Designing a minibinder against an alphaproteobacterial calpastatin

The site on this calpastatin from Alphaproteobacteria poses a problem of mixed chemistry. Aromatic and aliphatic side chains lie among charges of both signs, on a surface built from helices and loops. A binder must cover the nonpolar groups while finding partners for any polar groups it takes away from water.

The target sequence is: MPPAGIFFGQKKTGALPSWPLLAENIPGSPRLARAEQRPNGPEGIMAELQEFVQAQDRHWPQILAELRDGRKATHWIWYVFPQLDSLGRSQMARHFGLTGRDEAADYLAHPVLGPRLRDATELLLRHEDTAPEDILGPVDALKVRSCMTLFEAVPGAPGCFREVLNLLYAGQRCPVTREALT

The starting binder, a helical protein of 92 residues, is: MEEFYAEIRELGRAFLRVRTPEEAEAFFAEVRRRKAEIRRRLRAGGYSRSQQLAIEMAFEDLYAAIWRQALARGDARLREAVRRGALASQDF

Predicted starting complex, target first:
């Protein structure tokens, strides 16, 4: 039996939006719950990269709106600005973590993920006069610094990652990421 | 799995009763507590990595739904409290 219905008998008060607006995004969608993780085959890298695309696709227009506004308001940092998996403590941070410079290069070469990371990074640069903690919150500002530190180290990487570090982070790289890459 | 999704949906419905910044703060404290409990039950129940990640993604959908609701209400003070609550719930 499900837990006692907190909502049964709920009084409708005021001019609150109706349940259908919220229900459009209620968790438990059969499609996502049944969305296959990639099979546990030998091609783990490609399967996991496609999972980044799927995670982003759930809310990509909203993610872009928050970046354009320079005010993050929802949770998406792990699969939009990935960092090394060794830095993560949570299940999400480890799952969407990258194993090293080689996987970051594969990510940048991906026909969807590479352009999306570049676009998201360039949107941050539009807010170069705003502290990254004010854009992202203190926790996610550290994750983006780690992400930029990782991706600037990819041979041939676009300059935008280095620019974020220089302009929004005063040149400060993530020391743990730098050490892990050496 | 359906029991966890039902609990998350219940949290979404509970947000409909949130009206003030103080209530939003209390609401996100409850979301954090319930999320931690659900995580413990998933680990104790031997659920697969894929099942645990599906529940994490369901919480992401919950935060997105709450934000859209806060935007639709047009109350700037409530919206700012919802943003603060969501950001304070970020994992390292």
């Amino acid at each position: 039996m499900p837990p006692a219905g907190i909502f049964f008998g709920q009084k409708k008060t005021g001019a609150l939006p109706s349940w259908p607006l919220l229900a459009e995004n209620i968790p438990g969608s059969p499609r996502l719950a049944r969305a296959e993780q990639r099979p546990n085959g030998p091609e783990g890298i490609m399967a996991e990269l496609q999972e980044f695309v799927q995670a982003q696709d759930r809310h990509w227009p909203q993610i872009l709106a928050e970046l354009r506004d320079g005010r993050k308001a929802t949770h998406w940092i792990w699969y939009v600005f990935p960092q090394l998996d060794s830095l993560g403590r949570s299940q999400m941070a480890r799952h969407f973590g990258l194993t090293g410079r080689d996987e970051a290069a594969d990510y940048l070469a991906h026909p969807v993920l590479g352009p999306r990371l570049r676009d998201a990074t360039e949107l941050l640069l539009r807010h170069e006069d705003t502290a990254p903690e004010d854009i992202l919150g203190p926790v996610d500002a550290l994750k983006v610094r780690s992400c930029m530190t990782l991706f600037e180290a990819v041979p041939g990487a676009p300059g935008c990652f280095r620019e974020v570090l220089n302009l929004l982070y005063a040149g400060q790289r993530c020391p743990v990421t730098r050490e892990a890459l050496t | 799995m359906e029991e966890f999704y039902a609990e998350i949906r219940e949290l979404g419905r509970a947000f409909l009763r949130v009206r003030t910044p103080e209530e939003a703060e209390a609401f996100f404290a409850e979301v954090r507590r319930r999320k931690a409990e659900i995580r413990r039950r998933l680990r104790a129940g031997g659920y697969s990595r894929s099942q645990q990640l599906a529940i994490e993604m369901a919480f992401e959908d919950l935060y997105a739904a709450i934000w859209r609701q806060a935007l639709a209400r047009g109350d700037a003070r409530l919206r700012e409290a919802v943003r603060r609550g969501a950001l304070a719930s970020q994992d390292f």

Nothing here is measured in a laboratory: the structures are predicted, and every effect is judged from a computed assessment of the interface. Each variant is made from, and compared with, the incumbent, the best design up to that point. Mutations are always in the binder, and target residues are identified as such.

Variant 1. Ser89Trp, in helix 4, is predicted to be severely damaging. The serine only grazes target His75, while the tryptophan finds no lasting partner and the binder docks differently. A plausible inference is that so large a ring cannot fit the original arrangement. The starting design remains the incumbent.

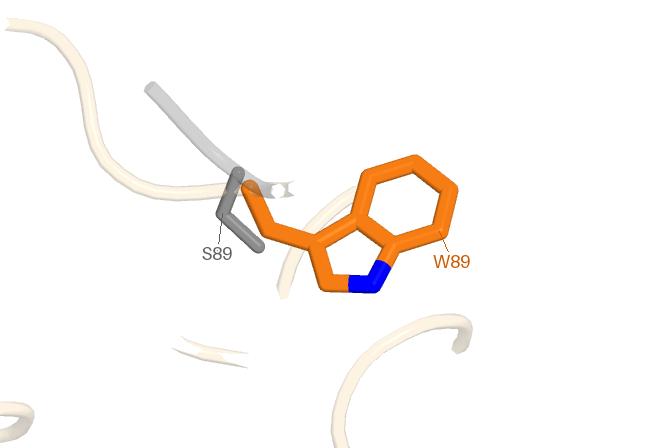
Ser89Trp with the old binder laid onto the new pose; close-ups show old side chains in gray, new ones in orange and target residues in blue, though none is near enough here. Only one of the repeated predictions is pictured each time, with dashes for its possible hydrogen bonds; the text goes by what most predictions agree on, which may be fewer bonds.

Variant 2. With Arg9Ser in helix 1 and Ala58Asp in helix 3, predicted binding is weaker. Arg9 lies against target Ile26, a contact that serine does not replace, and position 58 has no regular partner in either form. The binder takes up another orientation, for which either mutation could be responsible. Neither is kept.

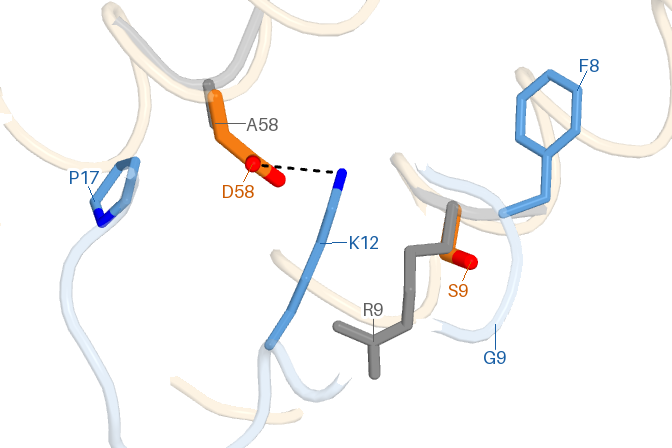
Arg9Ser and Ala58Asp near target Phe8, Gly9, Lys12 and Pro17, with the old binder overlaid on the new pose.

Variant 3. Arg49Asn in helix 3 and Arg83Glu in helix 4 together rank far worse. Arg49 merely brushes target Gln91, but Arg83 rests against target Arg71 and Ala73 and hydrogen-bonds to the backbone of target Lys72, Asp134 and Ile135. Glutamate cannot donate such bonds, which makes it the likelier culprit, although the mutations are not separated. No reliable complex is predicted, and the pair is discarded.

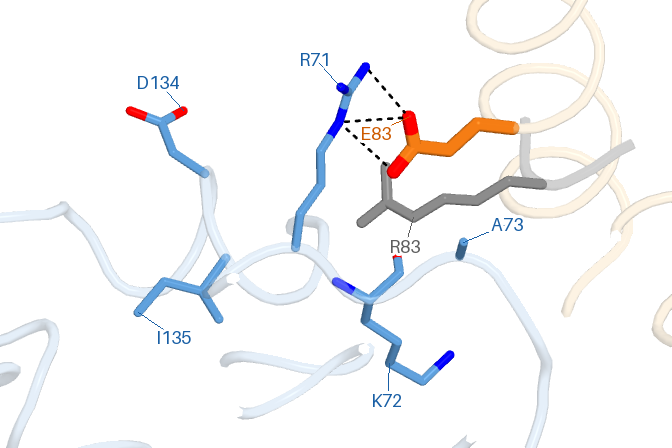
Arg83Glu with target Arg71, Lys72, Ala73, Asp134 and Ile135.

Variant 4. Ala65Leu in helix 3, with Phe92Tyr at the end of the terminal loop, is predicted to be tolerated. Position 65 exchanges target Leu22 for target Phe8, and the tyrosine only skims target Val139, against which the phenylalanine sits. As the binder moves, its Leu16 leaves target Trp19 and Leu22. These nonpolar contacts appear dispensable or replaceable, and the incumbent stands.

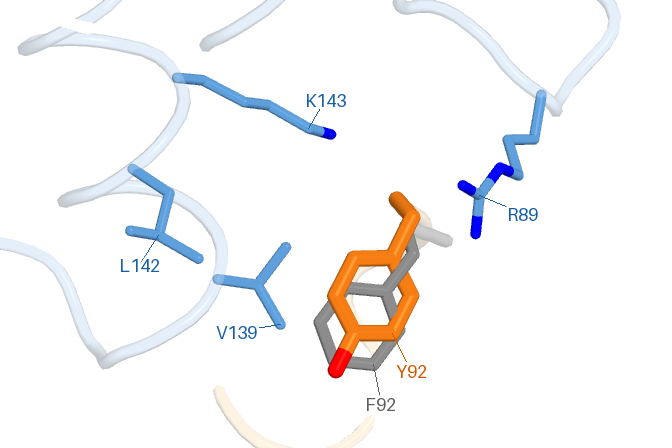
Phe92Tyr with target Arg89, Val139, Leu142 and Lys143.

Variant 5. The variant carrying Ala14Val in helix 1 and Glu60Arg in helix 3 is expected to be a much weaker binder. Position 14 stays out of the interface. Glu60 lies against target His75 and Trp78; in a changed binding mode, arginine retains Trp78 and pairs with target Asp140, but also approaches the like charge of target Lys72. The charge reversal is the more obvious suspect, and a new salt bridge does not rescue this variant.

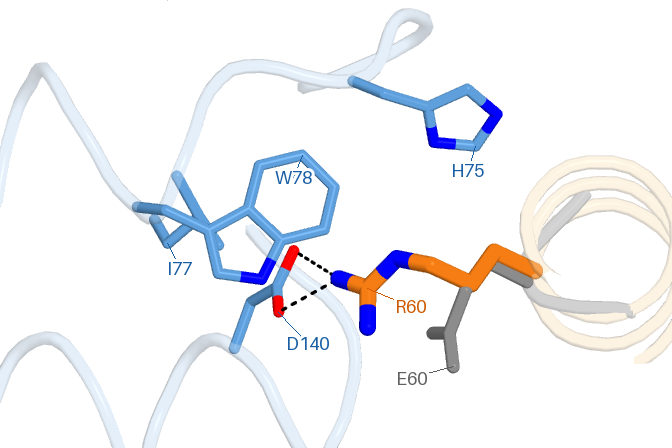
Glu60Arg with target His75, Ile77, Trp78 and Asp140, the old binder overlaid on the new pose.

Variant 6. Arg83His and Ser89Ala, both in helix 4, give a design that is far inferior by the score. Histidine preserves the contacts with target Arg71, Ala73 and the Lys72 backbone, but loses the bonds to target Asp134 and Ile135, perhaps because it is too short. Ala89, like serine, scarcely meets target His75. Contacts are gained and lost elsewhere, so the blame cannot be fixed on one mutation, and both are dropped.

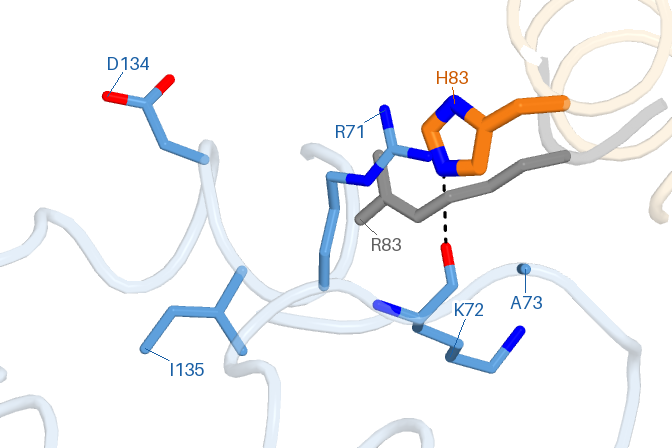
Arg83His with target Arg71, Lys72, Ala73, Asp134 and Ile135.

Variant 7. Glu7Ser, in helix 1, leaves predicted binding essentially unchanged. Neither side chain holds on to the target. The binder settles a little differently: its Arg9 reaches target Trp19, its Leu16 leaves that residue, and its Arg83 gives up the bond to target Asp134. The exchanges seem to balance, and the incumbent is retained.

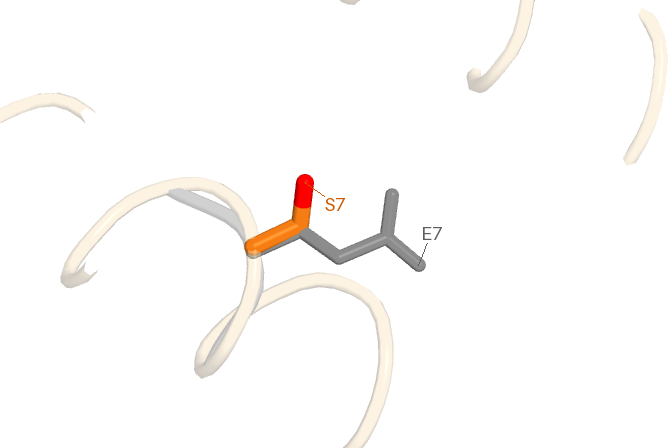
Glu7Ser with the old binder overlaid on the new pose and no target residue close enough to draw.

Variant 8. Asp61Glu, in helix 3, ranks about level with the incumbent. Aspartate forms a salt bridge with target Arg58 and a hydrogen bond with target His59. The longer glutamate bonds to target His75 instead, with the binder docked another way. A similar rank can thus conceal a different interface. The aspartate stays.

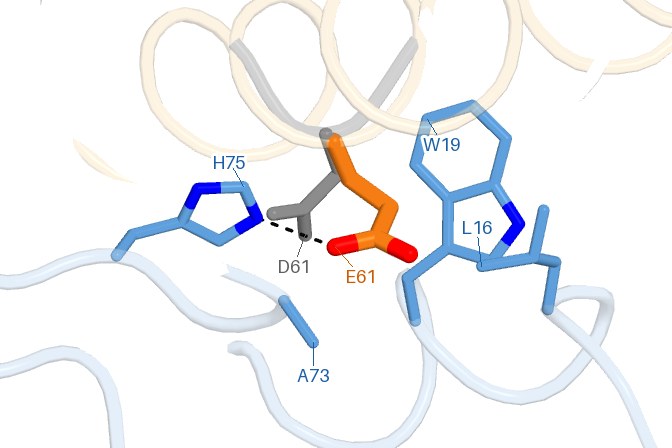
Asp61Glu with target Leu16, Trp19, Ala73 and His75, the old binder overlaid on the new pose.

Variant 9. Tyr5Ser, in helix 1, is predicted to be advantageous. Tyrosine rests against target Ala33, whereas serine only brushes target Ile26. In the adjusted complex, binder Trp67 gains target Gln62 and binder Leu16 loses target Leu22. The contacts do not clearly explain the gain, though removing the ring may let the binder seat more easily. This variant becomes the incumbent.

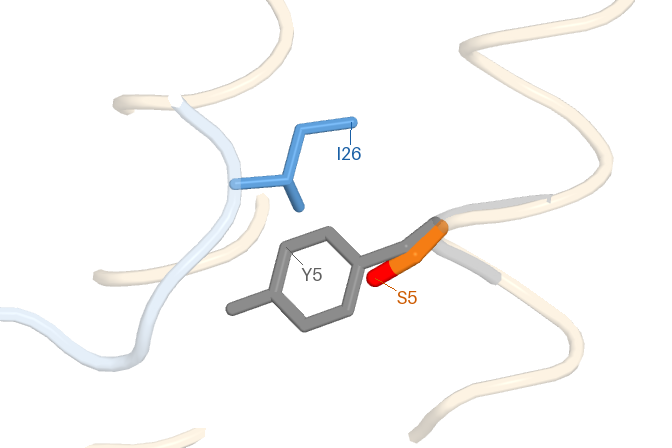
Tyr5Ser beside target Ile26, with the old binder overlaid on the new pose.

Variant 10. Arg49Glu, in helix 3, is predicted to be neutral. Arginine makes glancing contact with target Gln91, Arg94 and His95, and glutamate with Gln91 alone. Indifference to a charge reversal suggests a peripheral position, and adds to the suspicion on Arg83Glu in variant 3. The mutation is not adopted.

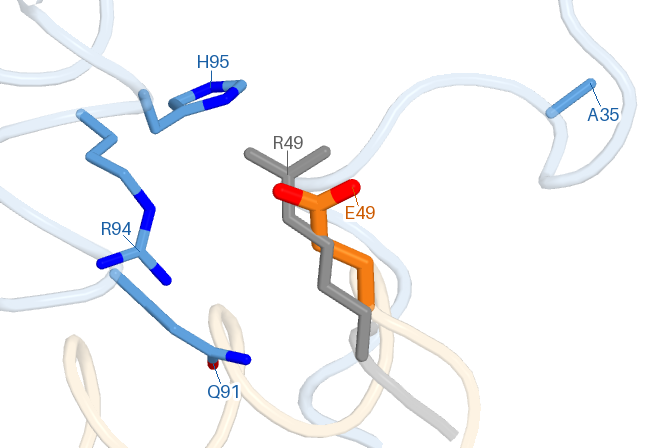
Arg49Glu with target Ala35, Gln91, Arg94 and His95.

Variant 11. Combining Leu16Val in helix 1 with Phe92Met in the terminal loop makes no appreciable difference to predicted binding. Binder position 16 is out of contact before and after. Methionine keeps target Val139, adds target Arg89 and makes a backbone hydrogen bond to target Lys143, while binder Trp67 loses target Gln62. An aromatic ring seems unnecessary at position 92, and the incumbent is unchanged.

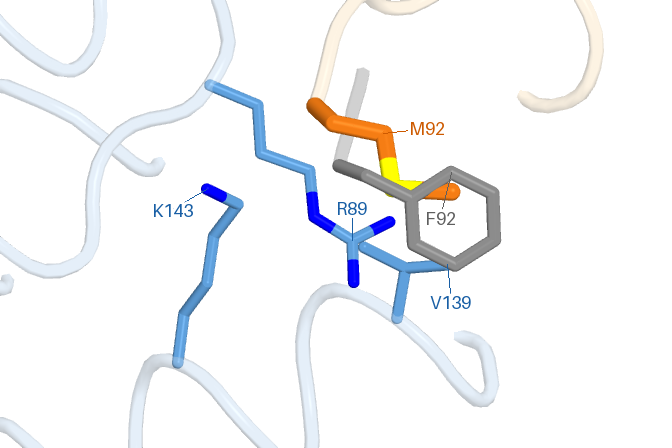
Phe92Met with target Arg89, Val139 and Lys143.

Variant 12. With Met57Phe in helix 3 and Ala86Asp in helix 4, the design is expected to be a stronger binder. Methionine contacts target Arg58 and Met92; phenylalanine adds target Ala55 and Phe96 and a backbone hydrogen bond to Arg58. Aspartate keeps the alanine's backbone bond to target His75, adds another hydrogen bond to it, and lies against target Ala73 and Thr74. Fuller nonpolar coverage and an extra polar bond are both plausible causes, and the credit cannot be divided. Both mutations enter the new incumbent.

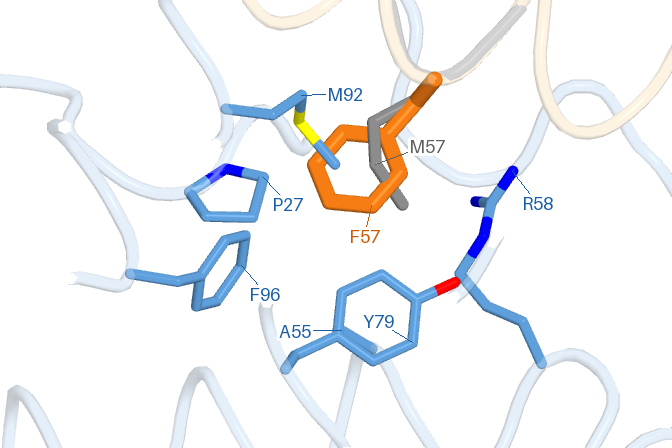
Met57Phe among target Ala55, Arg58, Tyr79, Met92 and Phe96, with the old binder overlaid on the new pose.

Variant 13. Leu16Glu in helix 1 and Phe92Ile in the terminal loop rank much as the incumbent does. Glutamate gives up the leucine's contact with target Met1. Isoleucine leans on target Arg89 instead of Val139, preserving a backbone-to-backbone hydrogen bond with Arg89 that requires no particular side chain. Both positions again look permissive, and neither mutation is carried forward.

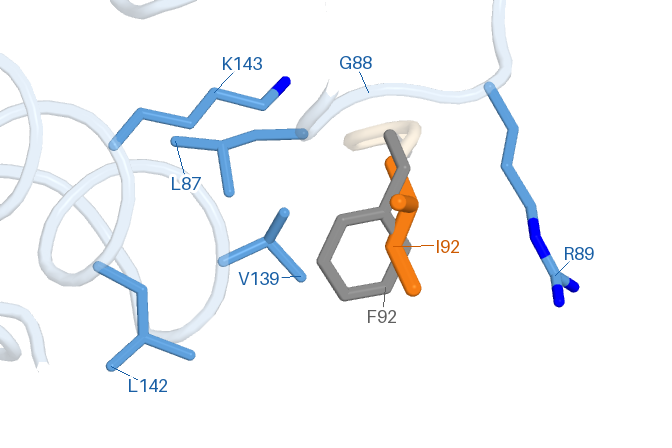
Phe92Ile with target Gly88, Arg89, Val139, Leu142 and Lys143.

Variant 14. Predicted binding is much weaker with Phe57Met in helix 3 and Gln90Arg in the terminal loop. The binder is reoriented, and position 57 leaves its patch for target His75 and Trp78. Gln90 hydrogen-bonds to the backbone of target Leu136, Val139 and Asp140; arginine trades this network for a salt bridge to Asp140, close to the like-charged target Lys143. Since methionine served in earlier incumbents, the loss of glutamine may matter more, but this is not tested alone. The pair is rejected.

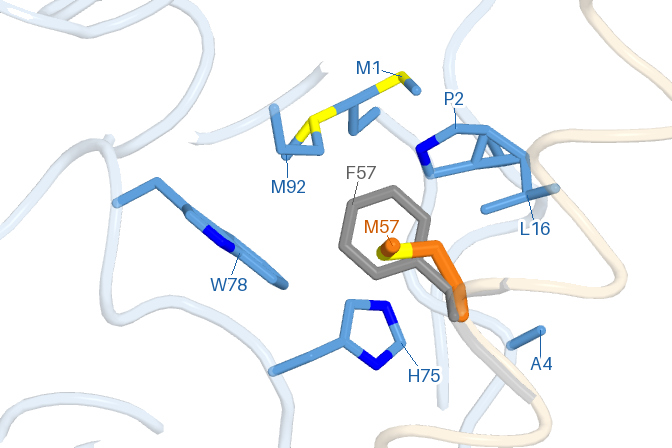
Phe57Met with target residues including His75, Trp78 and Met92, the old binder overlaid on the new pose.

Variant 15. Arg83Ala, in helix 4, is far inferior by the score. Alanine makes none of the arginine's contacts, including its bonds to the backbone of target Lys72, Asp134 and Ile135. This single mutation isolates the position. Together with the glutamate and histidine variants, it suggests that a long hydrogen-bond donor is needed, despite the nearby positive charge of target Arg71. Arg83 stays.

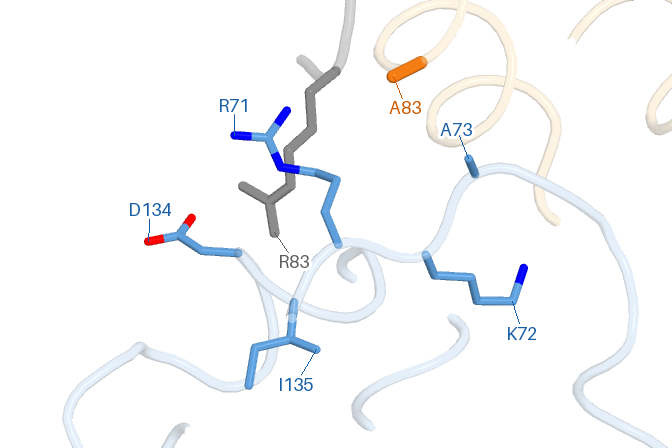
Arg83Ala with target Arg71, Lys72, Ala73, Asp134 and Ile135.

Variant 16. Phe57Tyr, in helix 3, is predicted to be tolerated. Tyrosine meets the same target residues, Ala55, Arg58, Met92 and Phe96, and keeps the backbone bond to Arg58. The shared ring appears to do the work, with no evident benefit from the hydroxyl, so phenylalanine is retained.

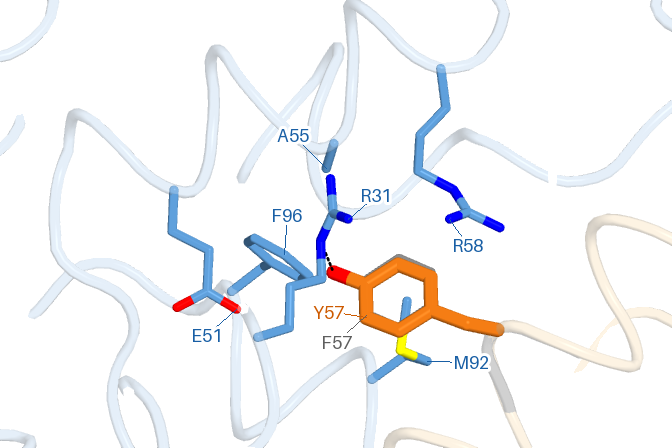
Phe57Tyr with target Arg31, Glu51, Ala55, Arg58, Met92 and Phe96, the old binder overlaid on the new pose.

Variant 17. Tyr63Phe, in helix 3, ranks neither better nor worse. Both rings lie against target His75, which suggests that the hydroxyl is dispensable. A modest repositioning adds outlying contacts, such as binder Gln69 with target Pro17, without predicted advantage. The incumbent holds.

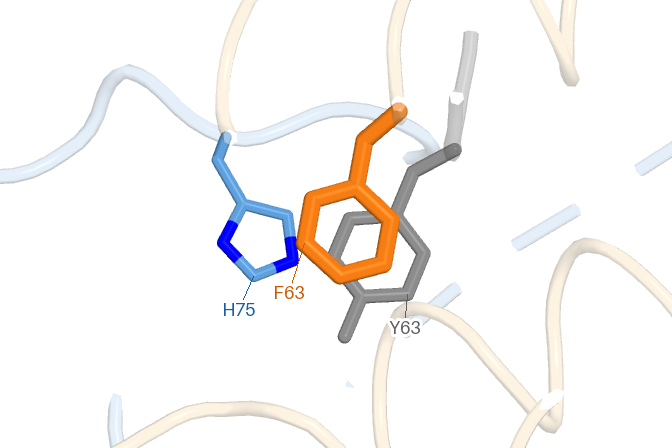
Tyr63Phe beside target His75.

Variant 18. Arg9Met in helix 1 and Glu56Val in helix 3 are together predicted to be damaging. Methionine contacts target Gln10, where arginine only skims target Phe8, and valine keeps the glutamate's contact with target Met92. Although binder Trp67 and Leu87 gain partners, binder Leu53 loses target Met92, Glu60 loses target Trp78, and Arg83 loses its bond to target Ile135. These losses may explain the decline, but either mutation could cause them, and neither is kept.

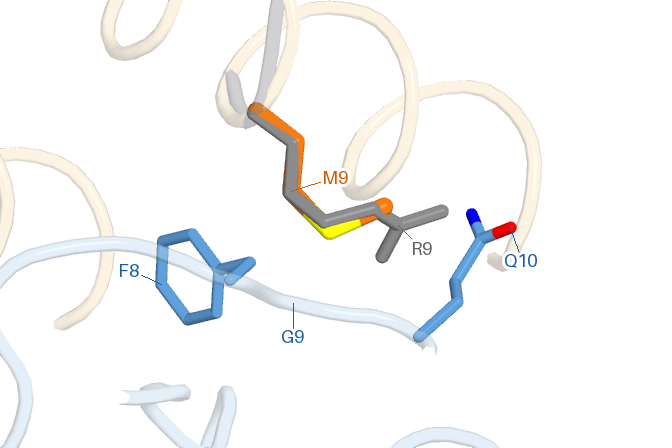
Arg9Met near target Phe8, Gly9 and Gln10, with the old binder overlaid on the new pose.

The best design overall is variant 12, which carries Tyr5Ser, Met57Phe and Ala86Asp. It ranks far better than the starting design, and its interface is predicted with confidence.

Its sequence is: MEEFSAEIRELGRAFLRVRTPEEAEAFFAEVRRRKAEIRRRLRAGGYSRSQQLAIEFAFEDLYAAIWRQALARGDARLREAVRRGDLASQDF

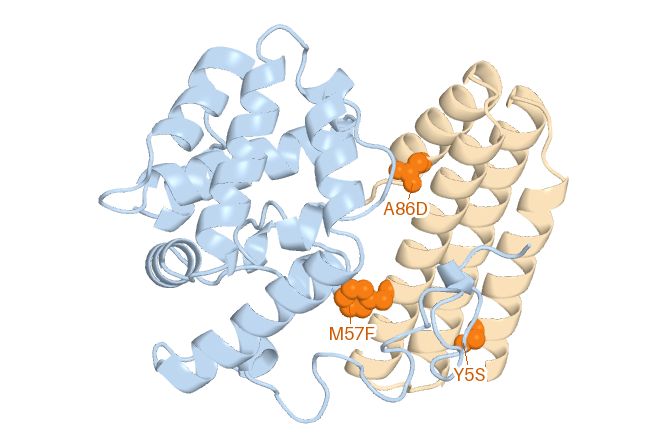
The final complex, with the target in pale blue, the binder in pale orange and the side chains that differ from the start as orange spheres.

The predictions favor an interface carried by helix 3, helix 4 and the terminal loop. The clearest preference is for arginine at binder position 83, donating hydrogen bonds to the target backbone. They also favor phenylalanine or tyrosine at 57, over the patch around target Met92 and Phe96, in combination with aspartate at 86 beside target His75. Gln90 and Glu60, which in the final model hydrogen-bonds to target Tyr79, appear worth preserving, though each is changed only alongside another mutation. An acid at 61 and an aromatic ring at 63 complete the helix 3 face, while serine is preferred to tyrosine at 5.

Binder positions 7, 16, 49 and 92 accept the substitutions tried with little predicted effect. The predictions argue against replacing Arg83, placing tryptophan at 89 and, less certainly, introducing arginine at 60 or 90 or altering Arg9. On this surface they favor well-placed hydrogen bonds and a ring over the nonpolar patch, and a new salt bridge is no assurance of improvement.